# Exploring substitutions in a minibinder against a TetR family regulator

The target is a TetR family transcriptional regulator from *Labilithrix luteola*.

Target sequence: MVFAFDPALSRAKHGERKQPLQARSQATVDAILEATLQVLDNVGLQKLTTTRVAERAGVSVGTLYQYFQDKASLVAALRELDRQRMLATLSAVTSAHRGRPVEEGIRAIITTTLAIKHSMRSYRLAFSEADRDALGPLVDVLLPLLPVKQAPMRAAMLLAALDGPVVYAAKHRPSLLNSTEFVDELCSIAMGYIERCKKQDRATKSASETSR

Starting minibinder: MEELSRKELERFLEAIKEKEKSPDVSPEERDFLGAMHRAVRELLKSEAYEAARAFIRFIFSFSRPHRKILEEVLKA

A model of the two together, with the target as the first chain:
Amino acid sequence: MVFAFDPALSRAKHGERKQPLQARSQATVDAILEATLQVLDNVGLQKLTTTRVAERAGVSVGTLYQYFQDKASLVAALRELDRQRMLATLSAVTSAHRGRPVEEGIRAIITTTLAIKHSMRSYRLAFSEADRDALGPLVDVLLPLLPVKQAPMRAAMLLAALDGPVVYAAKHRPSLLNSTEFVDELCSIAMGYIERCKKQDRATKSASETSR
Amino acid sequence: MEELSRKELERFLEAIKEKEKSPDVSPEERDFLGAMHRAVRELLKSEAYEAARAFIRFIFSFSRPHRKILEEVLKA
Repeated sequence: MVFAFDPALSRAKHGERKQPLQARSQATVDAILEATLQVLDNVGLQKLTTTRVAERAGVSVGTLYQYFQDKASLVAALRELDRQRMLATLSAVTSAHRGRPVEEGIRAIITTTLAIKHSMRSYRLAFSEADRDALGPLVDVLLPLLPVKQAPMRAAMLLAALDGPVVYAAKHRPSLLNSTEFVDELCSIAMGYIERCKKQDRATKSASETSR
Repeated sequence: MEELSRKELERFLEAIKEKEKSPDVSPEERDFLGAMHRAVRELLKSEAYEAARAFIRFIFSFSRPHRKILEEVLKA
């Protein structure tokens, strides 16, 4: 629901607040989230408490509550940070493959995504329904890789088509996430669609050039 | 986490491969190392060094059950 901190809101509320104060507030938020990760690593989700996090972060419980209302807010903030880092990683992958054969980029995206999801299986936050709503932002990540017309729609169709097999594997057959064969099958599905799109785009271009 | 050089990334990949073969790792750890191996190898093959660094940074941040084995791999 609510994210942990909004520096713009804090500045607007006081008007006269200095940049060092806003930077200190962000540093406090970062320290709390890092402490949350460490407590989660040490005692697990069930034993995670705001008191333990405040103690680990070196802040009062009252200070922690200025930024996070409860344990659920801490967990949601970690999930959002995780989502942001995953998208940044995948964006770096698509950027590195710009202008290269699309199959290489597709395989790199699939392989990296599966490794992330495999790793996050142990990090139980990754299995919540909120994580599944992140497919929309992946359209923007995939766009630089797709040298096809109607790229936003085609990226969305591709992501939707690949989601089912990955969700199935994560829930019921986790060993598939590490399988070379599974990666090959996902790549085949993706490339079959992409190559068909490219063929259609070429046919449209040929028709246009011929009518001149 | 400090930026890994191209040489350090390749060393990290080789260390993952060696640890994956070790009889000392559990089946679950071996599956994790295999997934890491596959992703890093693909990214280095494509010369996607920034993506490989971002990926490794991500995994070190959130792989609670594997933190110890990842630290062992990084030190190799």

Every structure and binding outcome described here comes from computation, not from experiment.

## Round 1: Position 62

Changing the binder's phenylalanine 62 to leucine is predicted to strengthen binding. In helix 3, Phe62 lies against the target's Leu37, Asp82, Arg85 and Tyr123, whereas Leu62 meets Met120. Binder Ile59 also gains contact with target Ile116, while binder Phe58 leaves Met120. The smaller hydrophobic side chain may let the helix settle more comfortably. This design becomes the current lead.

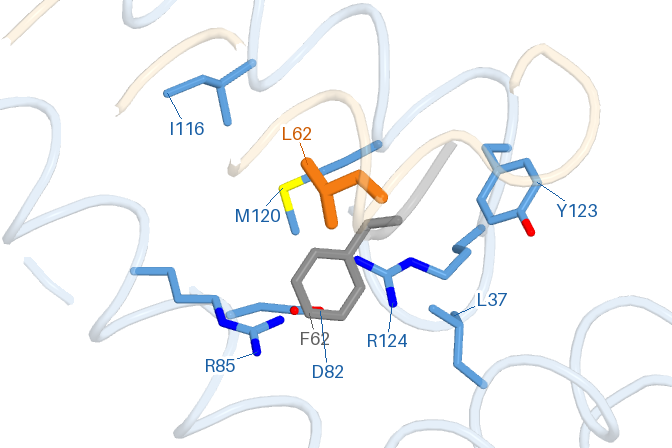
Phenylalanine 62 (gray, old side chain) to leucine (orange, new), with target residues in blue, including Asp82, Arg85, Met120 and Tyr123. Dashes in these pictures mark polar contacts in a single prediction; a bond that most other predictions lack is treated as absent in the text.

## Round 2: Positions 58 and 65

With phenylalanine 58 changed to histidine and proline 65 to valine, predicted binding is essentially unchanged. His58 keeps the old ring's contacts with target Arg85, Met86 and Ile116 and hydrogen-bonds to Asp82. In helix 4, position 65 trades target Tyr123 for Asp41. Each substitution may be harmless, or their effects may cancel. Neither is kept.

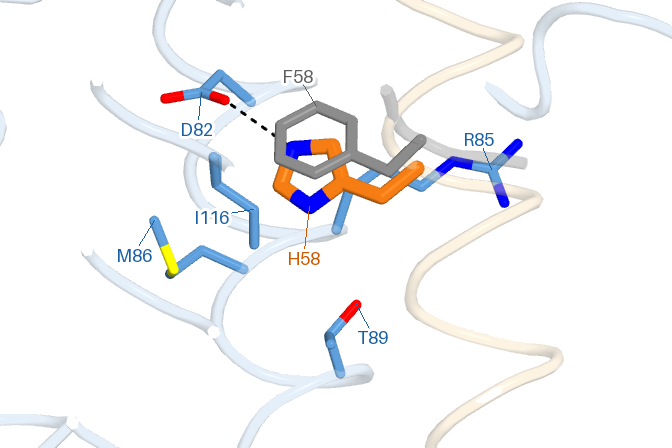
Phenylalanine 58 to histidine, near target Asp82, Arg85, Met86 and Ile116.

## Round 3: Position 31

Aspartate 31 to glutamate, in helix 2, is predicted to be neutral. Asp31 has a backbone-mediated hydrogen bond with target Asn178, while Glu31 only grazes Asn178 and His118. Binder Ala35 loses its bond to Asn178 too, suggesting that these particular bonds contribute little. The current lead stands.

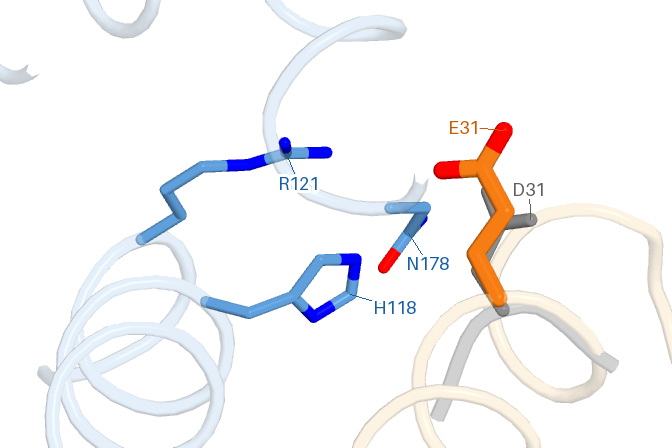
Aspartate 31 to glutamate, with target His118, Arg121 and Asn178.

## Round 4: Positions 43 and 62

Leucine 43 to phenylalanine, together with leucine 62 to isoleucine, is expected to reduce affinity sharply. The two leucines contact target Val93 and Met120, respectively, but the variant cannot be placed reliably on the target, so its contacts are unknown. Added bulk at 43 or branching near the backbone at 62 could be responsible. Both leucines stay.

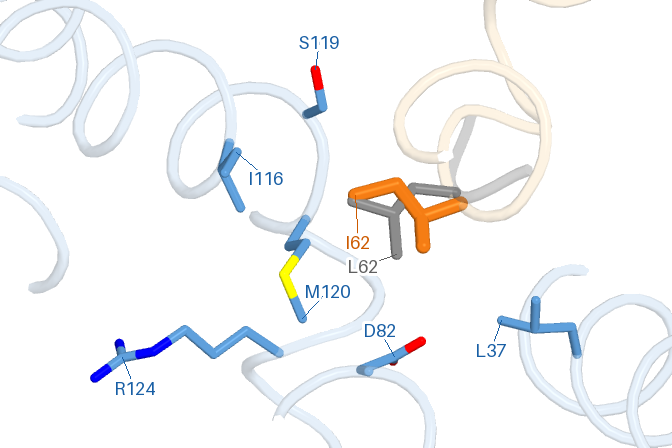
Leucine 62 to isoleucine, with target residues including Leu37, Asp82 and Met120.

## Round 5: Position 62

Replacing leucine 62 with glutamate is predicted to weaken binding. Glu62 gives up target Met120, forms a salt bridge with Arg85 and makes a backbone-mediated hydrogen bond with Tyr123. However, it also brings its negative charge close to target Asp82. Repulsion and lost hydrophobic contact probably outweigh the gains, and Leu62 is retained.

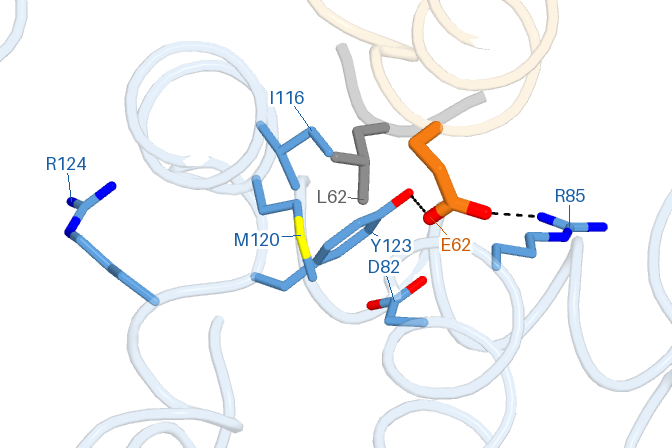
Leucine 62 to glutamate, beside target Asp82, Arg85, Met120 and Tyr123.

## Round 6: Position 42

Glutamate 42 to phenylalanine is predicted to be strongly deleterious. Glu42 rests against target Arg107, and the ring touches both Arg107 and Ala108. Despite some new contacts elsewhere, its helix 2 neighbors suffer: Ala35, Arg38 and Leu43 lose their packing with target Ala115, Asn178 and Val93, respectively. The rigid ring may displace the helix. The substitution is dropped.

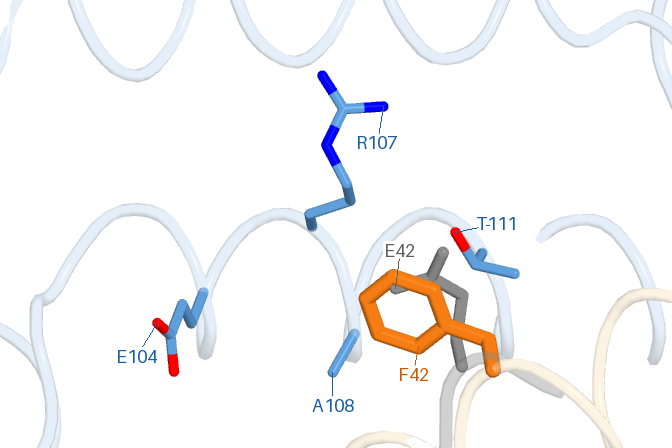
Glutamate 42 to phenylalanine, with target Glu104, Arg107, Ala108 and Thr111.

## Round 7: Position 64

Predicted binding is improved when arginine 64 becomes isoleucine. In helix 4, Arg64 contacts target Gln38 and Tyr123. Ile64 keeps Tyr123, meets Ser119 and has a backbone-mediated hydrogen bond with Arg124. A compact nonpolar side chain may suit the tyrosine's surroundings better than a long charged one. Ile64 joins Leu62 in the current lead.

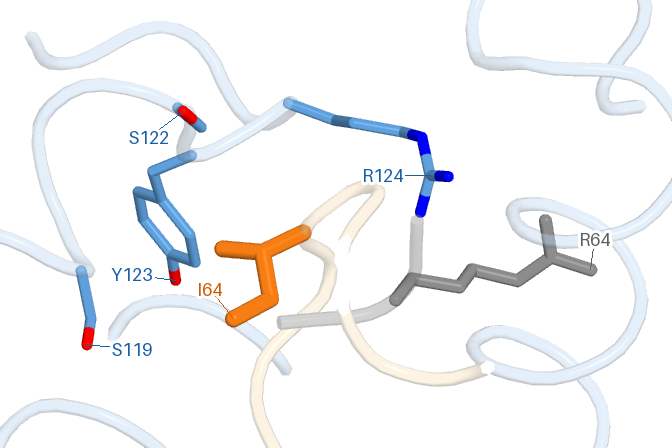
Arginine 64 to isoleucine, with the old binder overlaid on the new pose, near target Ser119, Ser122, Tyr123 and Arg124.

## Round 8: Position 58

Substituting valine for phenylalanine 58 is predicted to weaken binding greatly. The ring spans target Asp82, Arg85, Met86 and Ile116, but valine reaches only Arg85. Since histidine was tolerated alongside another substitution, this site seems to need a ring's reach more than hydrophobicity alone. Valine is not adopted.

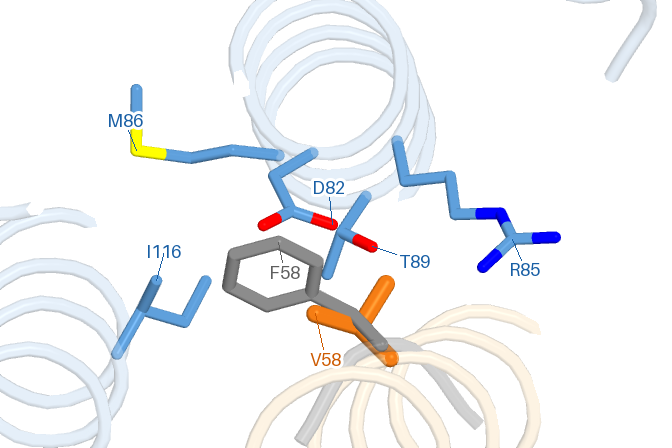
Phenylalanine 58 to valine, facing target Asp82, Arg85, Met86 and Ile116.

## Round 9: Positions 46 and 62

Pairing serine 46 to valine with leucine 62 to serine is expected to reduce affinity severely. Val46, in helix 2, touches target His97 and Arg100 and gains a backbone-mediated bond with the latter, but loses serine's hydrogen bond to His97. Ser62 merely brushes target Leu37 and Asp82, where leucine nestles against Asp82, Met120 and Tyr123. Either loss could matter, and both substitutions are discarded.

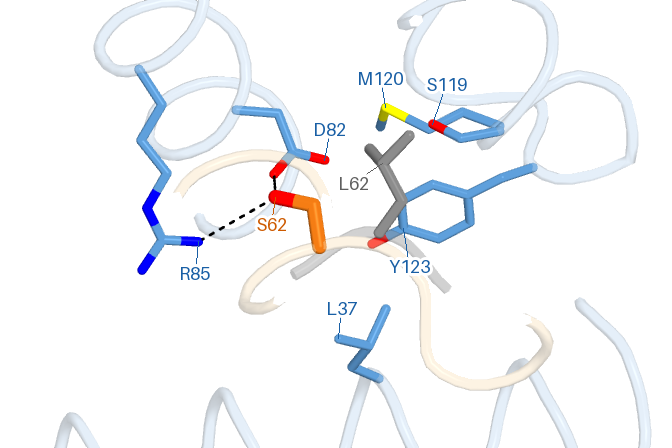
Leucine 62 to serine, with target Leu37, Asp82, Met120 and Tyr123.

## Round 10: Position 43

Leucine 43 to tryptophan is predicted to be harmful. Trp43 leaves target Val93 and instead contacts and hydrogen-bonds to Thr112, which binder Phe55 no longer touches. New contacts along helix 3 apparently do not compensate. An aromatic ring may be too bulky here, a reading that also fits Round 4. The current lead keeps Leu43.

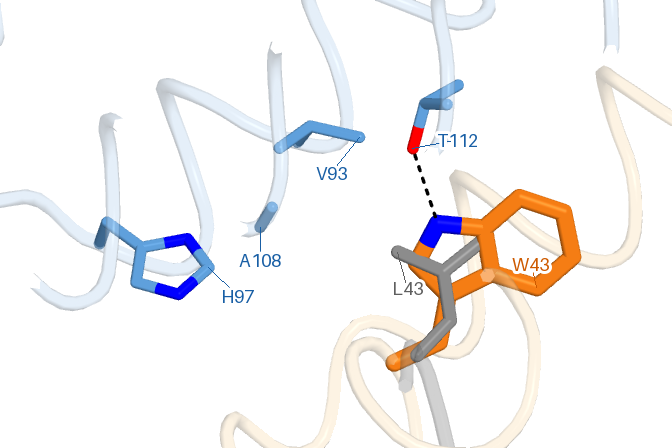
Leucine 43 to tryptophan, among target Val93, His97, Ala108 and Thr112.

## Round 11: Position 42

Changing glutamate 42 to lysine is predicted to be harmless, though no help. Both side chains lie against target Arg107 and Ala108. As charge reversal is tolerated and phenylalanine is not, a flexible polar side chain seems more important than the sign of its charge. Glu42 remains.

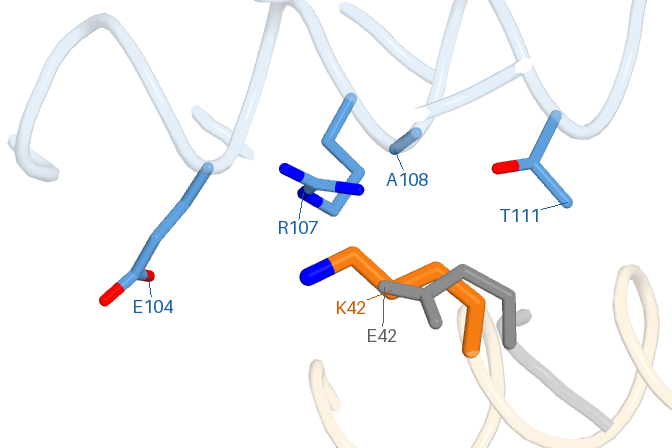
Glutamate 42 to lysine, near target Glu104, Arg107, Ala108 and Thr111.

## Round 12: Position 39

For alanine 39 to leucine, predicted binding is greatly reduced. Ala39 lightly touches target Thr111, Thr112 and Ala115, and leucine presses against them all. Meanwhile, binder Ala35 loses target Ala115 and Asn178, and binder Glu42 loses Arg107. Leucine probably wedges helix 2 away from a surface with room only for a small residue. Alanine is retained.

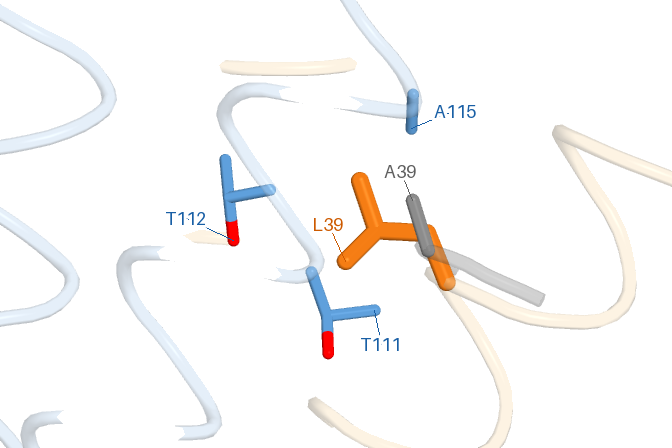
Alanine 39 to leucine, opposite target Thr111, Thr112 and Ala115.

## Round 13: Position 34

Glycine 34 to leucine is expected to have little effect on affinity. Either residue only skims target Asn178, so the added side chain finds almost nothing to bury itself against. Binder Ala35 and Arg38 each lose a hydrogen bond with Asn178, while Arg38 gains one with target Thr180, perhaps offsetting the loss. The current lead is unchanged.

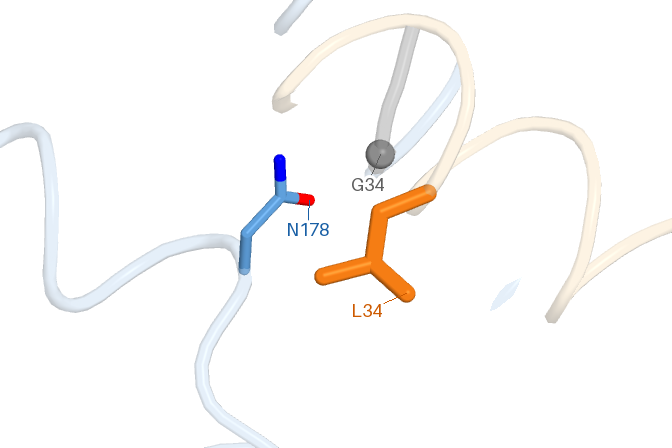
Glycine 34 to leucine, beside target Asn178.

## Round 14: Position 51

Alanine 51 to asparagine is predicted to be highly deleterious. In helix 3, Ala51 sits against the target's nonpolar Ala92 and Val93. The variant yields no dependable bound structure, so contacts cannot explain the result, although a larger polar group plausibly fits this spot poorly. Ala51 stays.

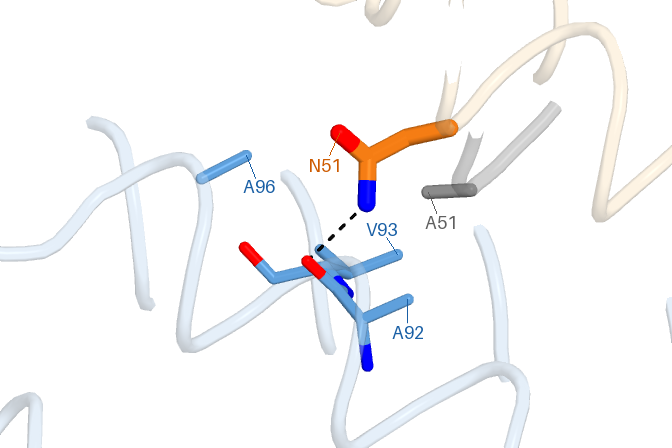
Alanine 51 to asparagine, with target Ala92, Val93 and Ala96.

## Round 15: Positions 54 and 58

Combining alanine 54 to phenylalanine with phenylalanine 58 to tyrosine is expected to enhance affinity. Ala54 contacts only target Thr89, whereas Phe54 covers Ala88, Thr89 and Ala92, though without the former backbone-mediated bond. Tyr58 preserves the ring's contacts and adds a hydrogen bond to target Asp82. Binder Ile59 also gains target Ser119 and Met120. Wider nonpolar coverage and the new bond may both help, but neither substitution is tested alone. Both enter the current lead.

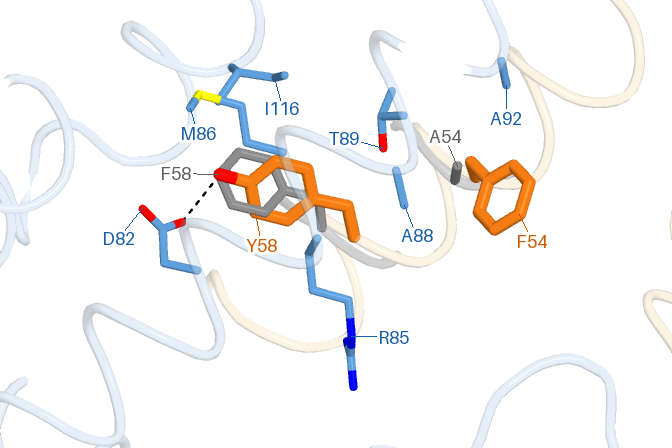
Alanine 54 to phenylalanine and phenylalanine 58 to tyrosine, with target Asp82, Arg85, Met86, Ala88, Thr89, Ala92 and Ile116.

## The resulting design

The best design overall carries Phe54, Tyr58, Leu62 and Ile64. It is predicted to bind far more strongly than the starting minibinder, and its interface is modelled with confidence.

Final sequence: MEELSRKELERFLEAIKEKEKSPDVSPEERDFLGAMHRAVRELLKSEAYEAARFFIRYIFSLSIPHRKILEEVLKA

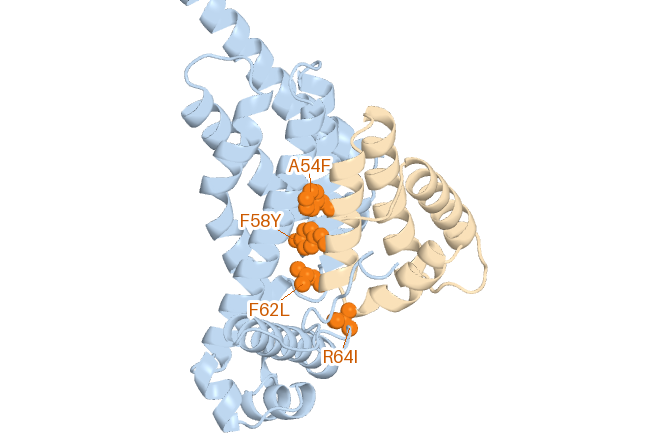
The whole final complex, with the target in pale blue, the binder in pale orange and side chains that differ from the start as orange spheres.

## What this target wants from a binder

The predictions favor a largely hydrophobic face on binder helix 3. Position 51 suits alanine, against target Ala92 and Val93. Position 58 prefers a ring reaching target Met86 and Ile116, and tyrosine there works well with Phe54. Position 62 does best with leucine, near target Met120. Binder Phe55 and Ile59, never varied, complete this face around target Ile116. In helix 4, isoleucine is favored over arginine at 64, which ends up against target Leu37 and Asp41.

Along helix 2, the models favor a close fit: small Ala39, Leu43 against target Val93, and a flexible polar residue at 42. Binder Arg38 and Ser46 supply hydrogen bonds to target Asn178 and His97, though their individual value is untested. Positions 31 and 34 appear tolerant.

The predictions argue against extra bulk at 39, aromatic rings at 42 or 43, a larger polar residue at 51, a short side chain at 58 and a negative charge at 62 beside target Asp82. A new contact appears worthwhile only when the surrounding fit survives it.